# Reading a minibinder's interface with a CheX-like domain

A methionine in a loop, one of several in the site, marks this face of a CheX-like chemotaxis phosphatase domain from Thermodesulfobacteriota. Nearby lie helices bearing acidic side chains and the edge of a sheet.

The target sequence: MDLDLQKQIIDSTQAVFDTMLMMPLTPGMSLAEKVYEFKNSISGMLGFAGEIQGMLTIHCPQEVAFAITSALLGMDVDEVDADVKDTVGEMANMILGGIKDGFTEHGVEINLAVPTVLAGRSYRVSGMDDASWTTVPFYLDEGELLVELKLKAPK

The starting 82-residue binder: GDDVEVYRFTAESFARRKKRLIQWLDNTLDRWRELAAKMSDPKEAKALIQDVEEKLDKYFKNFIEAIEENKKAEQAEIEIEQ

Predicted structure:
Amino acid sequence: MDLDLQKQIIDSTQAVFDTMLMMPLTPGMSLAEKVYEFKNSISGMLGFAGEIQGMLTIHCPQEVAFAITSALLGMDVDEVDADVKDTVGEMANMILGGIKDGFTEHGVEINLAVPTVLAGRSYRVSGMDDASWTTVPFYLDEGELLVELKLKAPK
Amino acid sequence: GDDVEVYRFTAESFARRKKRLIQWLDNTLDRWRELAAKMSDPKEAKALIQDVEEKLDKYFKNFIEAIEENKKAEQAEIEIEQ
């Protein structure tokens, strides 16, 4: 099976932001090196299993997460609260849901786990050392967000 | 100190998250309807709203499906450092 992971990430992420937020995103080139360190950020992490196992991660600088949450709520947001954390986790759900649909079109079925949301001033995120990975940056007025997809070989 | 907070989606938060998602979907559809109302071609406006409604319905269905699978799915392994 040959899945174009960069295309899957771009198509799903842009569809979610366009439809839910009316926010056009400019995708960048897939990163050549992993990003592990995050500052003043919120990350949404969502594992999946089935015919392929892996994890989707979205990393947002806090100003980006505030902009997303503000758009959904129709009000100003300037601190990390339950709404911001729910927003980032549900964005991970929607993005991976679109990727799942793309996988289904290529004959691959997966089931999503529960999101975990990280929020903090300085932290590192790593894991799934043997997984292949694809990370795509997206640019918007408030900053740069990353969407990363890691895939393990089938068990 | 501890500079990172870890928040896990659980069954206990399901009702809150579902209520919030429905609000987001309703508000989003309202915004699209306002844009469609400004379009000069009624056929184009109707097609836009139908496309948006289909996408929003899929997001809600995927949310419901993910919740049922969340009870069975394996939690992804993560490592967090400050």
């Amino acid at each position: 099976m040959d899945l174009d992971l960069q295309k899957q990430i771009i198509d799903s992420t842009q569809a979610v932001f366009d439809t839910m937020l009316m926010m056009p995103l400019t995708p960048g080139m897939s990163l050549a090196e992993k990003v592990y360190e995050f500052k003043n950020s919120i990350s949404g992490m969502l594992g999946f299993a089935g015919e392929i196992q892996g994890m989707l991660t979205i990393h947002c600088p806090q100003e980006v997460a505030f902009a997303i949450t503000s758009a959904l709520l129709g009000m100003d947001v300037d601190e990390v609260d339950a709404d911001v954390k729910d927003t980032v986790g549900e964005m991970a759900n929607m993005i991976l849901g679109g990727i799942k649909d793309g996988f289904t079109e290529h004959g691959v079925e997966i089931n999503l786990a529960v999101p975990t949301v990280l929020a903090g001033r300085s932290y590192r995120v790593s894991g799934m050392d043997d997984a292949s990975w694809t990370t795509v940056p997206f640019y918007l007025d408030e900053g740069e967000l990353l969407v990363e997809l890691k895939l393990k070989a089938p068990k | 100190g501890d500079d990172v907070e870890v928040y896990r989606f659980t069954a206990e938060s399901f009702a809150r998250r579902k209520k919030r998602l429905i609000q987001w979907l309703d508000n989003t559809l309202d915004r699209w309807r306002e844009l469609a109302a400004k379009m000069s071609d009624p056929k184009e406006a109707k097609a836009l709203i139908q496309d948006v409604e289909e996408k929003l319905d899929k997001y809600f269905k995927n949310f419901i499906e993910a919740i049922e699978e969340n009870k069975k799915a394996e939690q992804a392994e993560i490592e967090i450092e400050q």

Every structure and outcome here is computed, and none rests on a binding measurement. Each trial mutates the best binder so far, called the template.

## Trial 1

What happens with Val6 to Ser, Arg8 to Lys and Asn62 to Ala? The design underperforms in silico. In the binder's first strand, Val6 rests on target Leu118, which serine only grazes. Lys8 reaches target Val114, and Ala62 stays peripheral. Lost hydrophobic contact is a plausible cost.

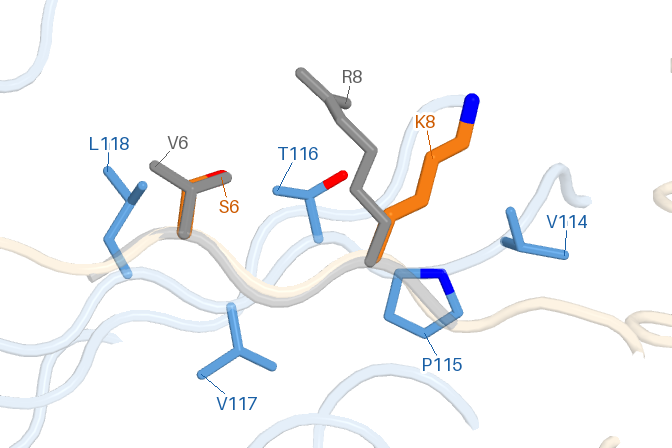
Val6 to Ser and Arg8 to Lys beside target Val114 to Leu118, with old side chains gray, new ones orange and target residues blue. These views use one predicted model apiece and draw its polar contacts as dashes; only those that persist from model to model count as bonds in the text.

## Trial 2

How do Glu65 to Lys, Glu69 to Lys and Ala76 to Glu fare? The prediction is essentially unchanged, so the template stays. On the second helix, Lys69 adds a hydrogen bond to target Asn111, while Lys65 finds no partner. Glu76 gives up alanine's contact with target Met55.

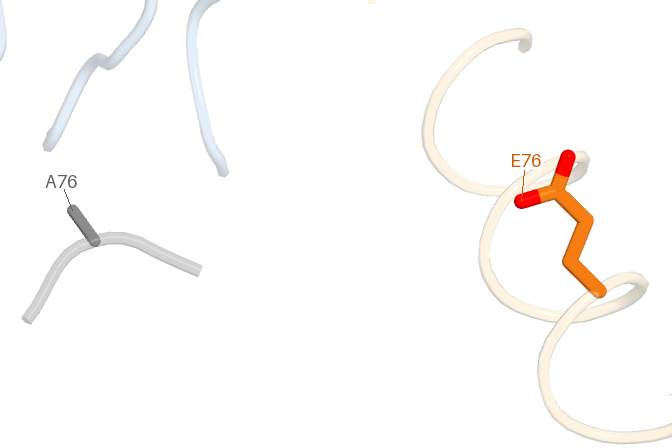
Ala76 to Glu, with the old binder laid onto the new pose and no target residue near enough to draw.

## Trial 3

And Arg31 to Lys, Leu35 to Ile and Ala76 to Val? They come out level. The conservative first-helix replacements still lie against target Met22, and Lys31 keeps the hydrogen bond to target Ala71's backbone. Val76 loses target Met55.

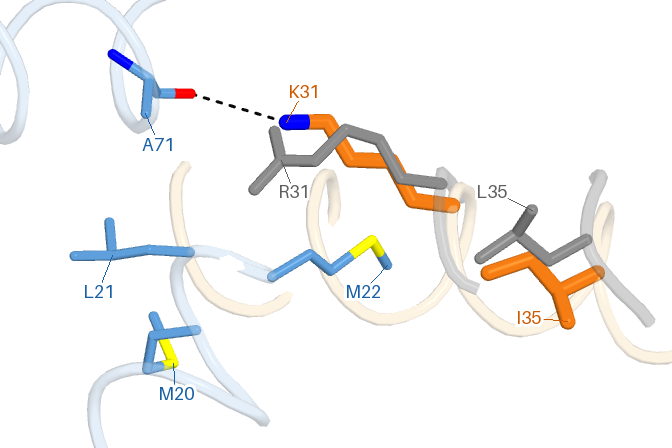
Arg31 to Lys and Leu35 to Ile near target Met22 and Ala71.

## Trial 4

What about Val4 to Phe, Tyr7 to Phe and Ala76 to Ile? The design ties in silico. Phe4 meets target Tyr123 as valine did, and Ile76 trades target Met55 for Met128. Phe7 lacks the hydroxyl that bonds to target Asp86, so that bond seems dispensable here.

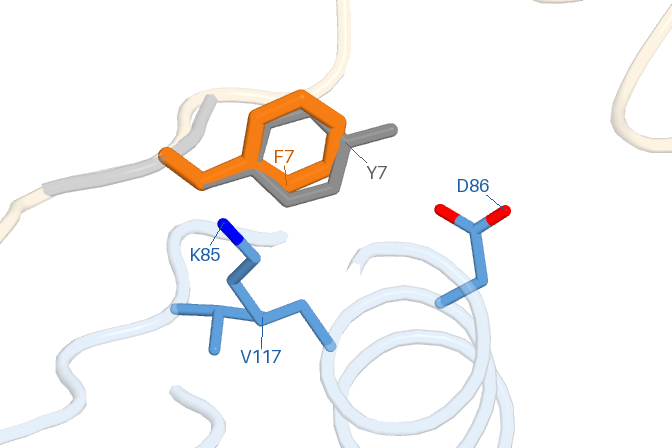
Tyr7 to Phe beside target Lys85, Asp86 and Val117.

## Trial 5

Do Asp3 to His, Leu35 to Tyr and Glu81 to Asp matter? The prediction hardly moves. His3 lets go of target Arg121, and the shorter Asp81 loses its salt bridge and backbone bond to target Arg124. Tyr35 still covers target Met22. The contacts leave this tolerance unexplained.

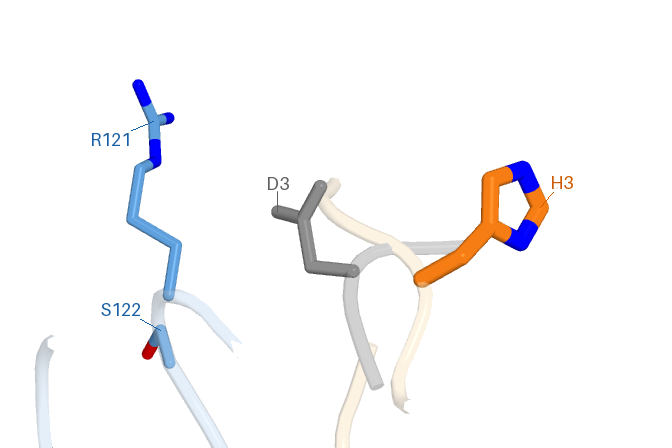
Asp3 to His near target Arg121 and Ser122.

## Trial 6

What follows from Tyr7 to Phe, Leu35 to Ile and Leu56 to Ser? The set is predicted to destabilize the complex. Phe7 again loses target Asp86, while Ile35 keeps target Met22. Both were tolerated earlier, so suspicion falls on Ser56, which abandons leucine's light touch on target Thr19 and Met20 and may weaken the binder's own core.

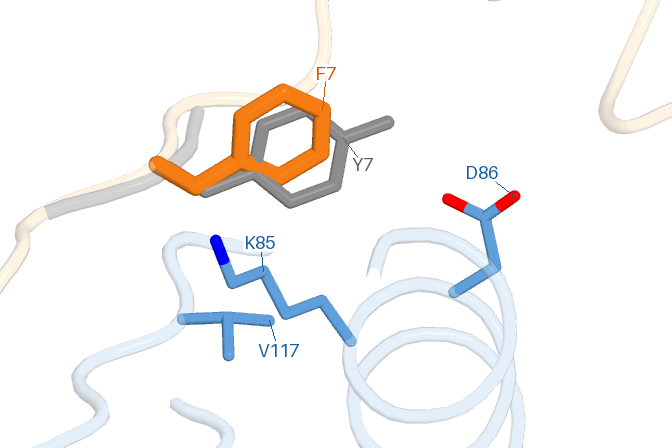
Tyr7 to Phe with target Lys85, Asp86 and Val117.

## Trial 7

Where do Val4 to Met, Phe9 to Leu and Trp24 to Leu lead? The design comes out behind in the prediction. Met4 adds target Leu118, but Leu9 loses target Asp86, Gly89 and Glu90, and Leu24 keeps target Leu72 while losing Thr87 and Glu90. The broad rings probably cover this helical surface better.

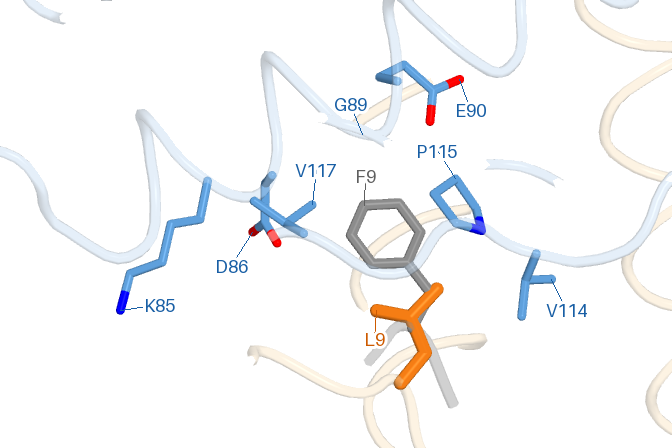
Phe9 to Leu among target Asp86, Glu90, Val114 and Pro115.

## Trial 8

What do Glu69 to Ser, Ala73 to Val and Ala76 to Pro bring? This design outperforms in silico and becomes the template. Ser69 stays against target Asn111. In the following loop, Val73 extends beyond target Ala113 to Phe48, Asn111 and Leu112, while Pro76 adds target Gly47 and Met128 to Met55. Fuller nonpolar packing is a likely reason, though no mutation is tested alone.

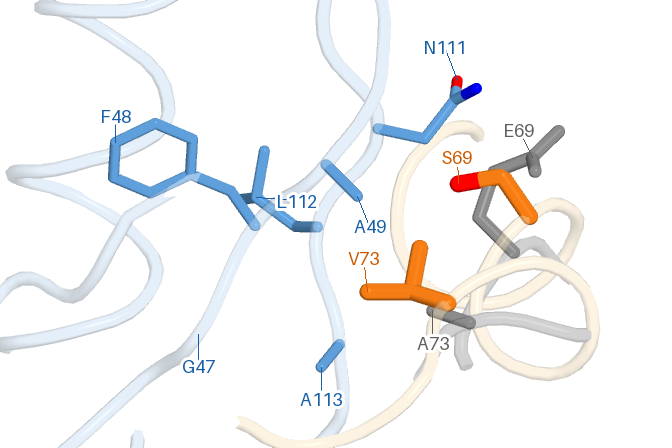
Ala73 to Val and Glu69 to Ser near target Phe48 and Asn111 to Ala113.

## Trial 9

How about Thr10 to Gln, Leu35 to Ile and Leu56 to Phe? The result trails the template in the prediction. Position 10 remains unengaged, Ile35 keeps target Met22, and Phe56 settles against target Thr19 and Met20. Neighbouring binder contacts shift, but no clear cause emerges.

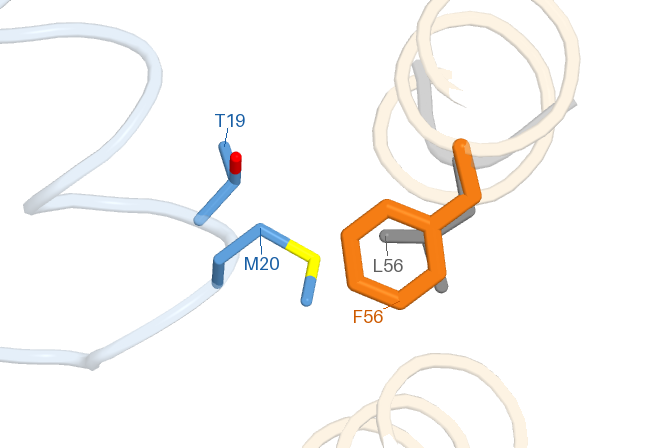
Leu56 to Phe beside target Thr19 and Met20.

## Trial 10

What comes of Tyr7 to Arg, Lys55 to Met and Glu79 to His? Together they are predicted to stabilize the complex, and all carry forward into a new template. Arg7 replaces a hydrogen bond to target Asp86 with a salt bridge, keeping its backbone pairing with target Val117. Met55 only brushes target Thr19, and His79 retains just the backbone bond to target Ser126. Binder Phe14 also gains target Glu90 and Asn93. Charge pairing may help, but the credit cannot be divided.

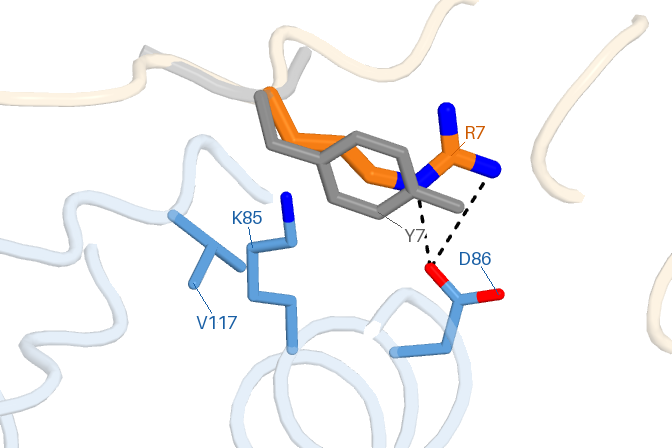
Tyr7 to Arg beside target Lys85, Asp86 and Val117.

## Trial 11

What if Glu5 goes to Asp, Glu65 to Asp and Ser69 to Gly? The design underperforms in silico. Asp5 preserves the salt bridge to target Lys85, but Asp65 loses the one this template makes with target Lys100. Gly69 drops a hydrogen bond to target Leu112's backbone and may loosen the helix.

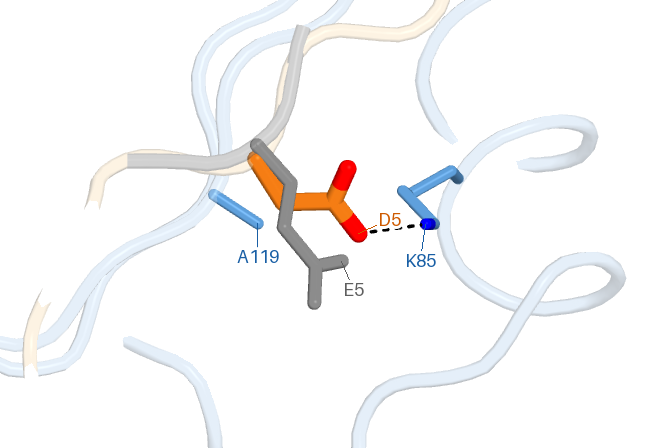
Glu5 to Asp near target Lys85 and Ala119.

## Trial 12

And Arg20 to Val, Leu25 to Ala and Pro76 to Leu? They fall far behind in the prediction. Val20 cannot bridge to target Asp83, Ala25 leaves target Met20, and Leu76 trades target Met55 and Met128 for Gly47. Since position 76 has tolerated several replacements, the first-helix losses may matter more.

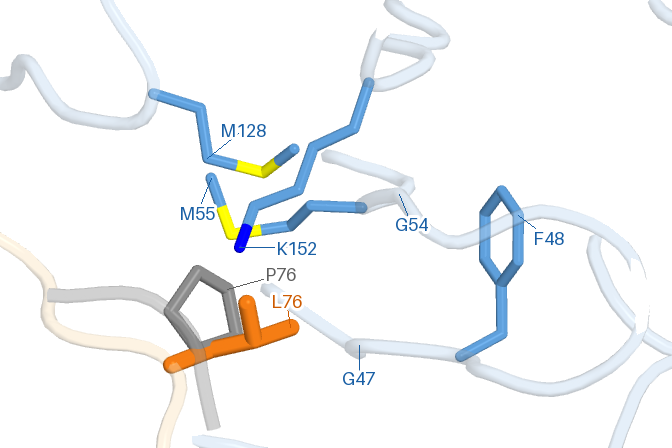
Pro76 to Leu near target Gly47, Met55 and Met128.

## Trial 13

What results from Ala11 to Pro, Leu56 to Phe and Asn62 to His? A draw in silico, leaving the template in place. Pro11 stays marginal, and Phe56 again meets target Thr19 and Met20. His62 hydrogen-bonds to target Asn93, Gly97 and Asp101, but binder Glu65 loses target Lys100, perhaps offsetting the gain.

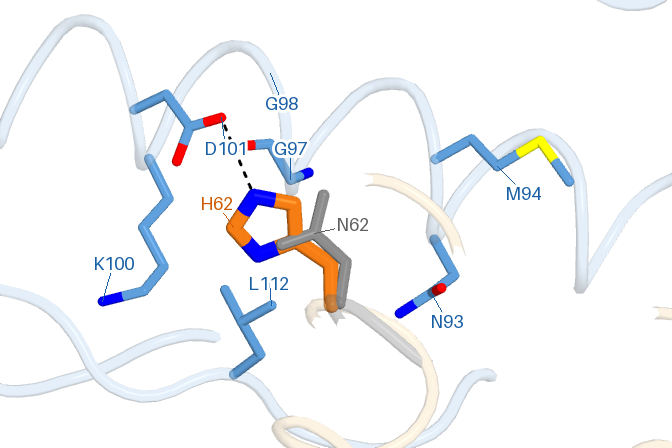
Asn62 to His among target Asn93, Gly97, Lys100 and Asp101.

## Trial 14

How do Glu5 to Leu, Leu35 to Ala and Glu74 to Met compare? The prediction puts them behind. Leu5 keeps the backbone bond to target Ala119 but has no charge for target Lys85. Ala35 scarcely reaches target Met22, and position 74 remains unengaged. Either loss could be responsible.

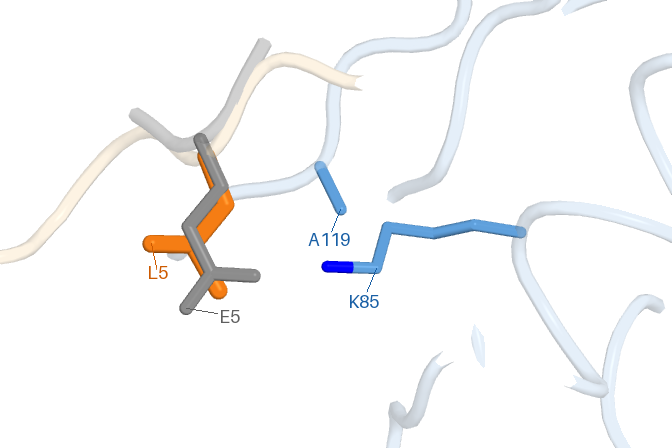
Glu5 to Leu near target Lys85 and Ala119.

## Trial 15

What about Arg17 to Tyr, Leu56 to Met and Lys72 to Arg? They are predicted to destabilize the complex greatly. Tyr17 gains target Leu73 and Thr87 but forfeits arginine's salt bridges to target Asp86 and Glu90. Met56 meets target Met20, and Arg72 leaves target Asn111. The acidic patch seems to prefer charge over extra packing.

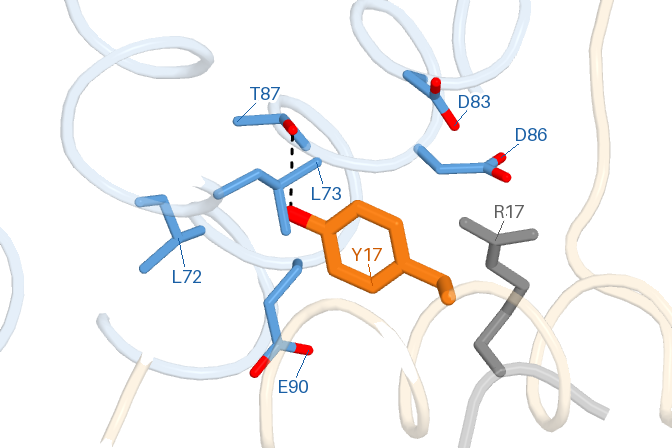
Arg17 to Tyr facing target Leu73, Asp86, Thr87 and Glu90.

## Trial 16

Where do Ala66 to Tyr, Val73 to Ile and Gln75 to Val leave the design? It underperforms badly in silico. Tyr66 presses on target Leu112, and Val75 stays peripheral. Of valine's partners, Ile73 keeps only target Ala113. Added bulk may lift the loop from its seat.

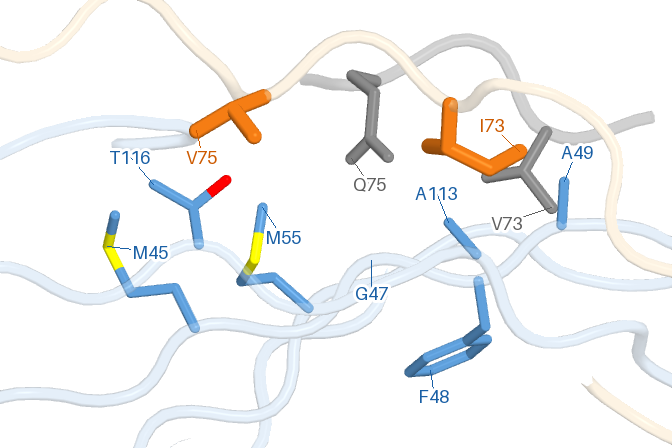
Val73 to Ile and Gln75 to Val near target Phe48, Ala113 and Thr116.

## Trial 17

What happens with Asp3 to Pro, Phe14 to Asn and Trp32 to Ala? The design comes out far behind in the prediction. Pro3 loses the salt bridge to target Arg121. Asn14 vacates the surface around target Glu90, Asn93, Val114 and Pro115, and Ala32 largely abandons target Thr19 and Met22. Position 3 tolerated histidine, so the missing rings are likelier causes.

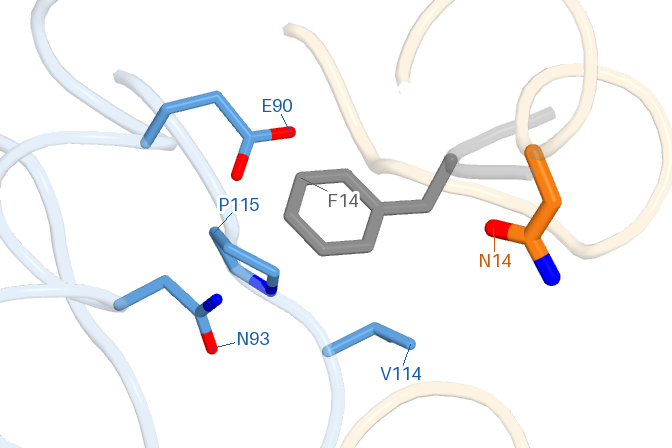
Phe14 to Asn near target Glu90, Asn93, Val114 and Pro115.

## Trial 18

And Glu5 to Leu, Ala66 to Leu and Val73 to Ala? A large predicted destabilization follows. Leu5 again loses target Lys85, Leu66 adds no firm contact, and Ala73 retains only target Ala113. Valine may be the best fit tried there, although both alternatives accompany a bulkier residue 66.

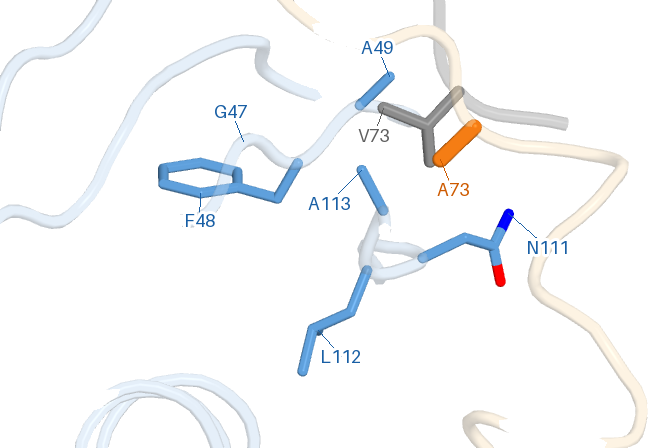
Val73 to Ala near target Phe48 and Asn111 to Ala113.

## Trial 19

How do Arg20 to Glu, Ala66 to Tyr and Gln82 to Ser fare? They underperform by a wide margin in silico. Glu20 loses the bridge to target Asp83 and puts like charge near target Asp86. Tyr66 lies against target Leu112 to Val114, while Ser82 stays marginal. Repulsion and crowding are both plausible.

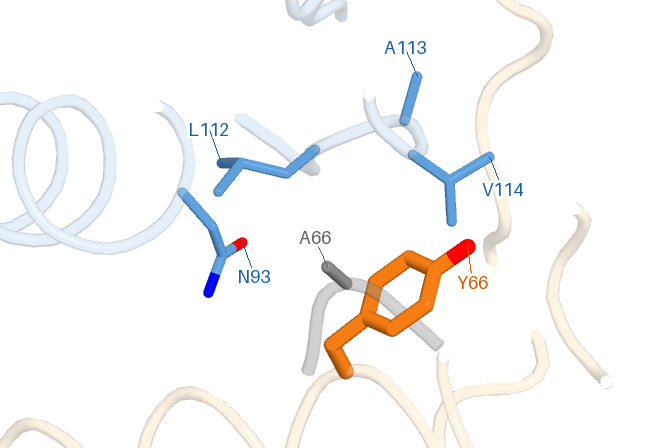
Ala66 to Tyr beside target Asn93 and Leu112 to Val114.

## What does this target want?

The best design is the template from trial 10, which carries the mutations of trial 8 and far outperforms the start in silico: GDDVEVRRFTAESFARRKKRLIQWLDNTLDRWRELAAKMSDPKEAKALIQDVEEMLDKYFKNFIEAIESNKKVEQPEIHIEQ

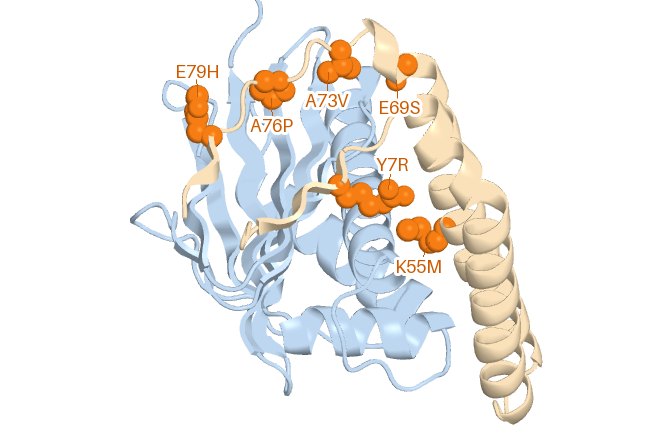
The final complex, with the target pale blue, the binder pale orange and side chains that differ from the start as orange spheres.

The predictions favor positive charge facing target Asp83, Asp86 and Glu90, supplied by binder Arg7, Arg17 and Arg20, and an acidic residue at binder position 5 for target Lys85. They favor binder strands that pair with target Val117, Ala119, Arg124 and Ser126, with binder Val6 against target Leu118.

Nonpolar packing carries much of the remaining modelled interface. Binder Phe9, Phe14 and Trp24 cover the target surface from Leu72 and Glu90 across to Pro115, while binder Leu25, Trp32, Leu35 and Tyr59 cover target Thr19, Met20 and Met22. Compact Val73 and Pro76 suit the target patch around Phe48, Met55 and Ala113.

The predictions argue against shrinking the aromatic anchors, removing or reversing the charge at binder positions 17 and 20, and enlarging Ala66. Because the mutations come in groups, each preference remains an inference.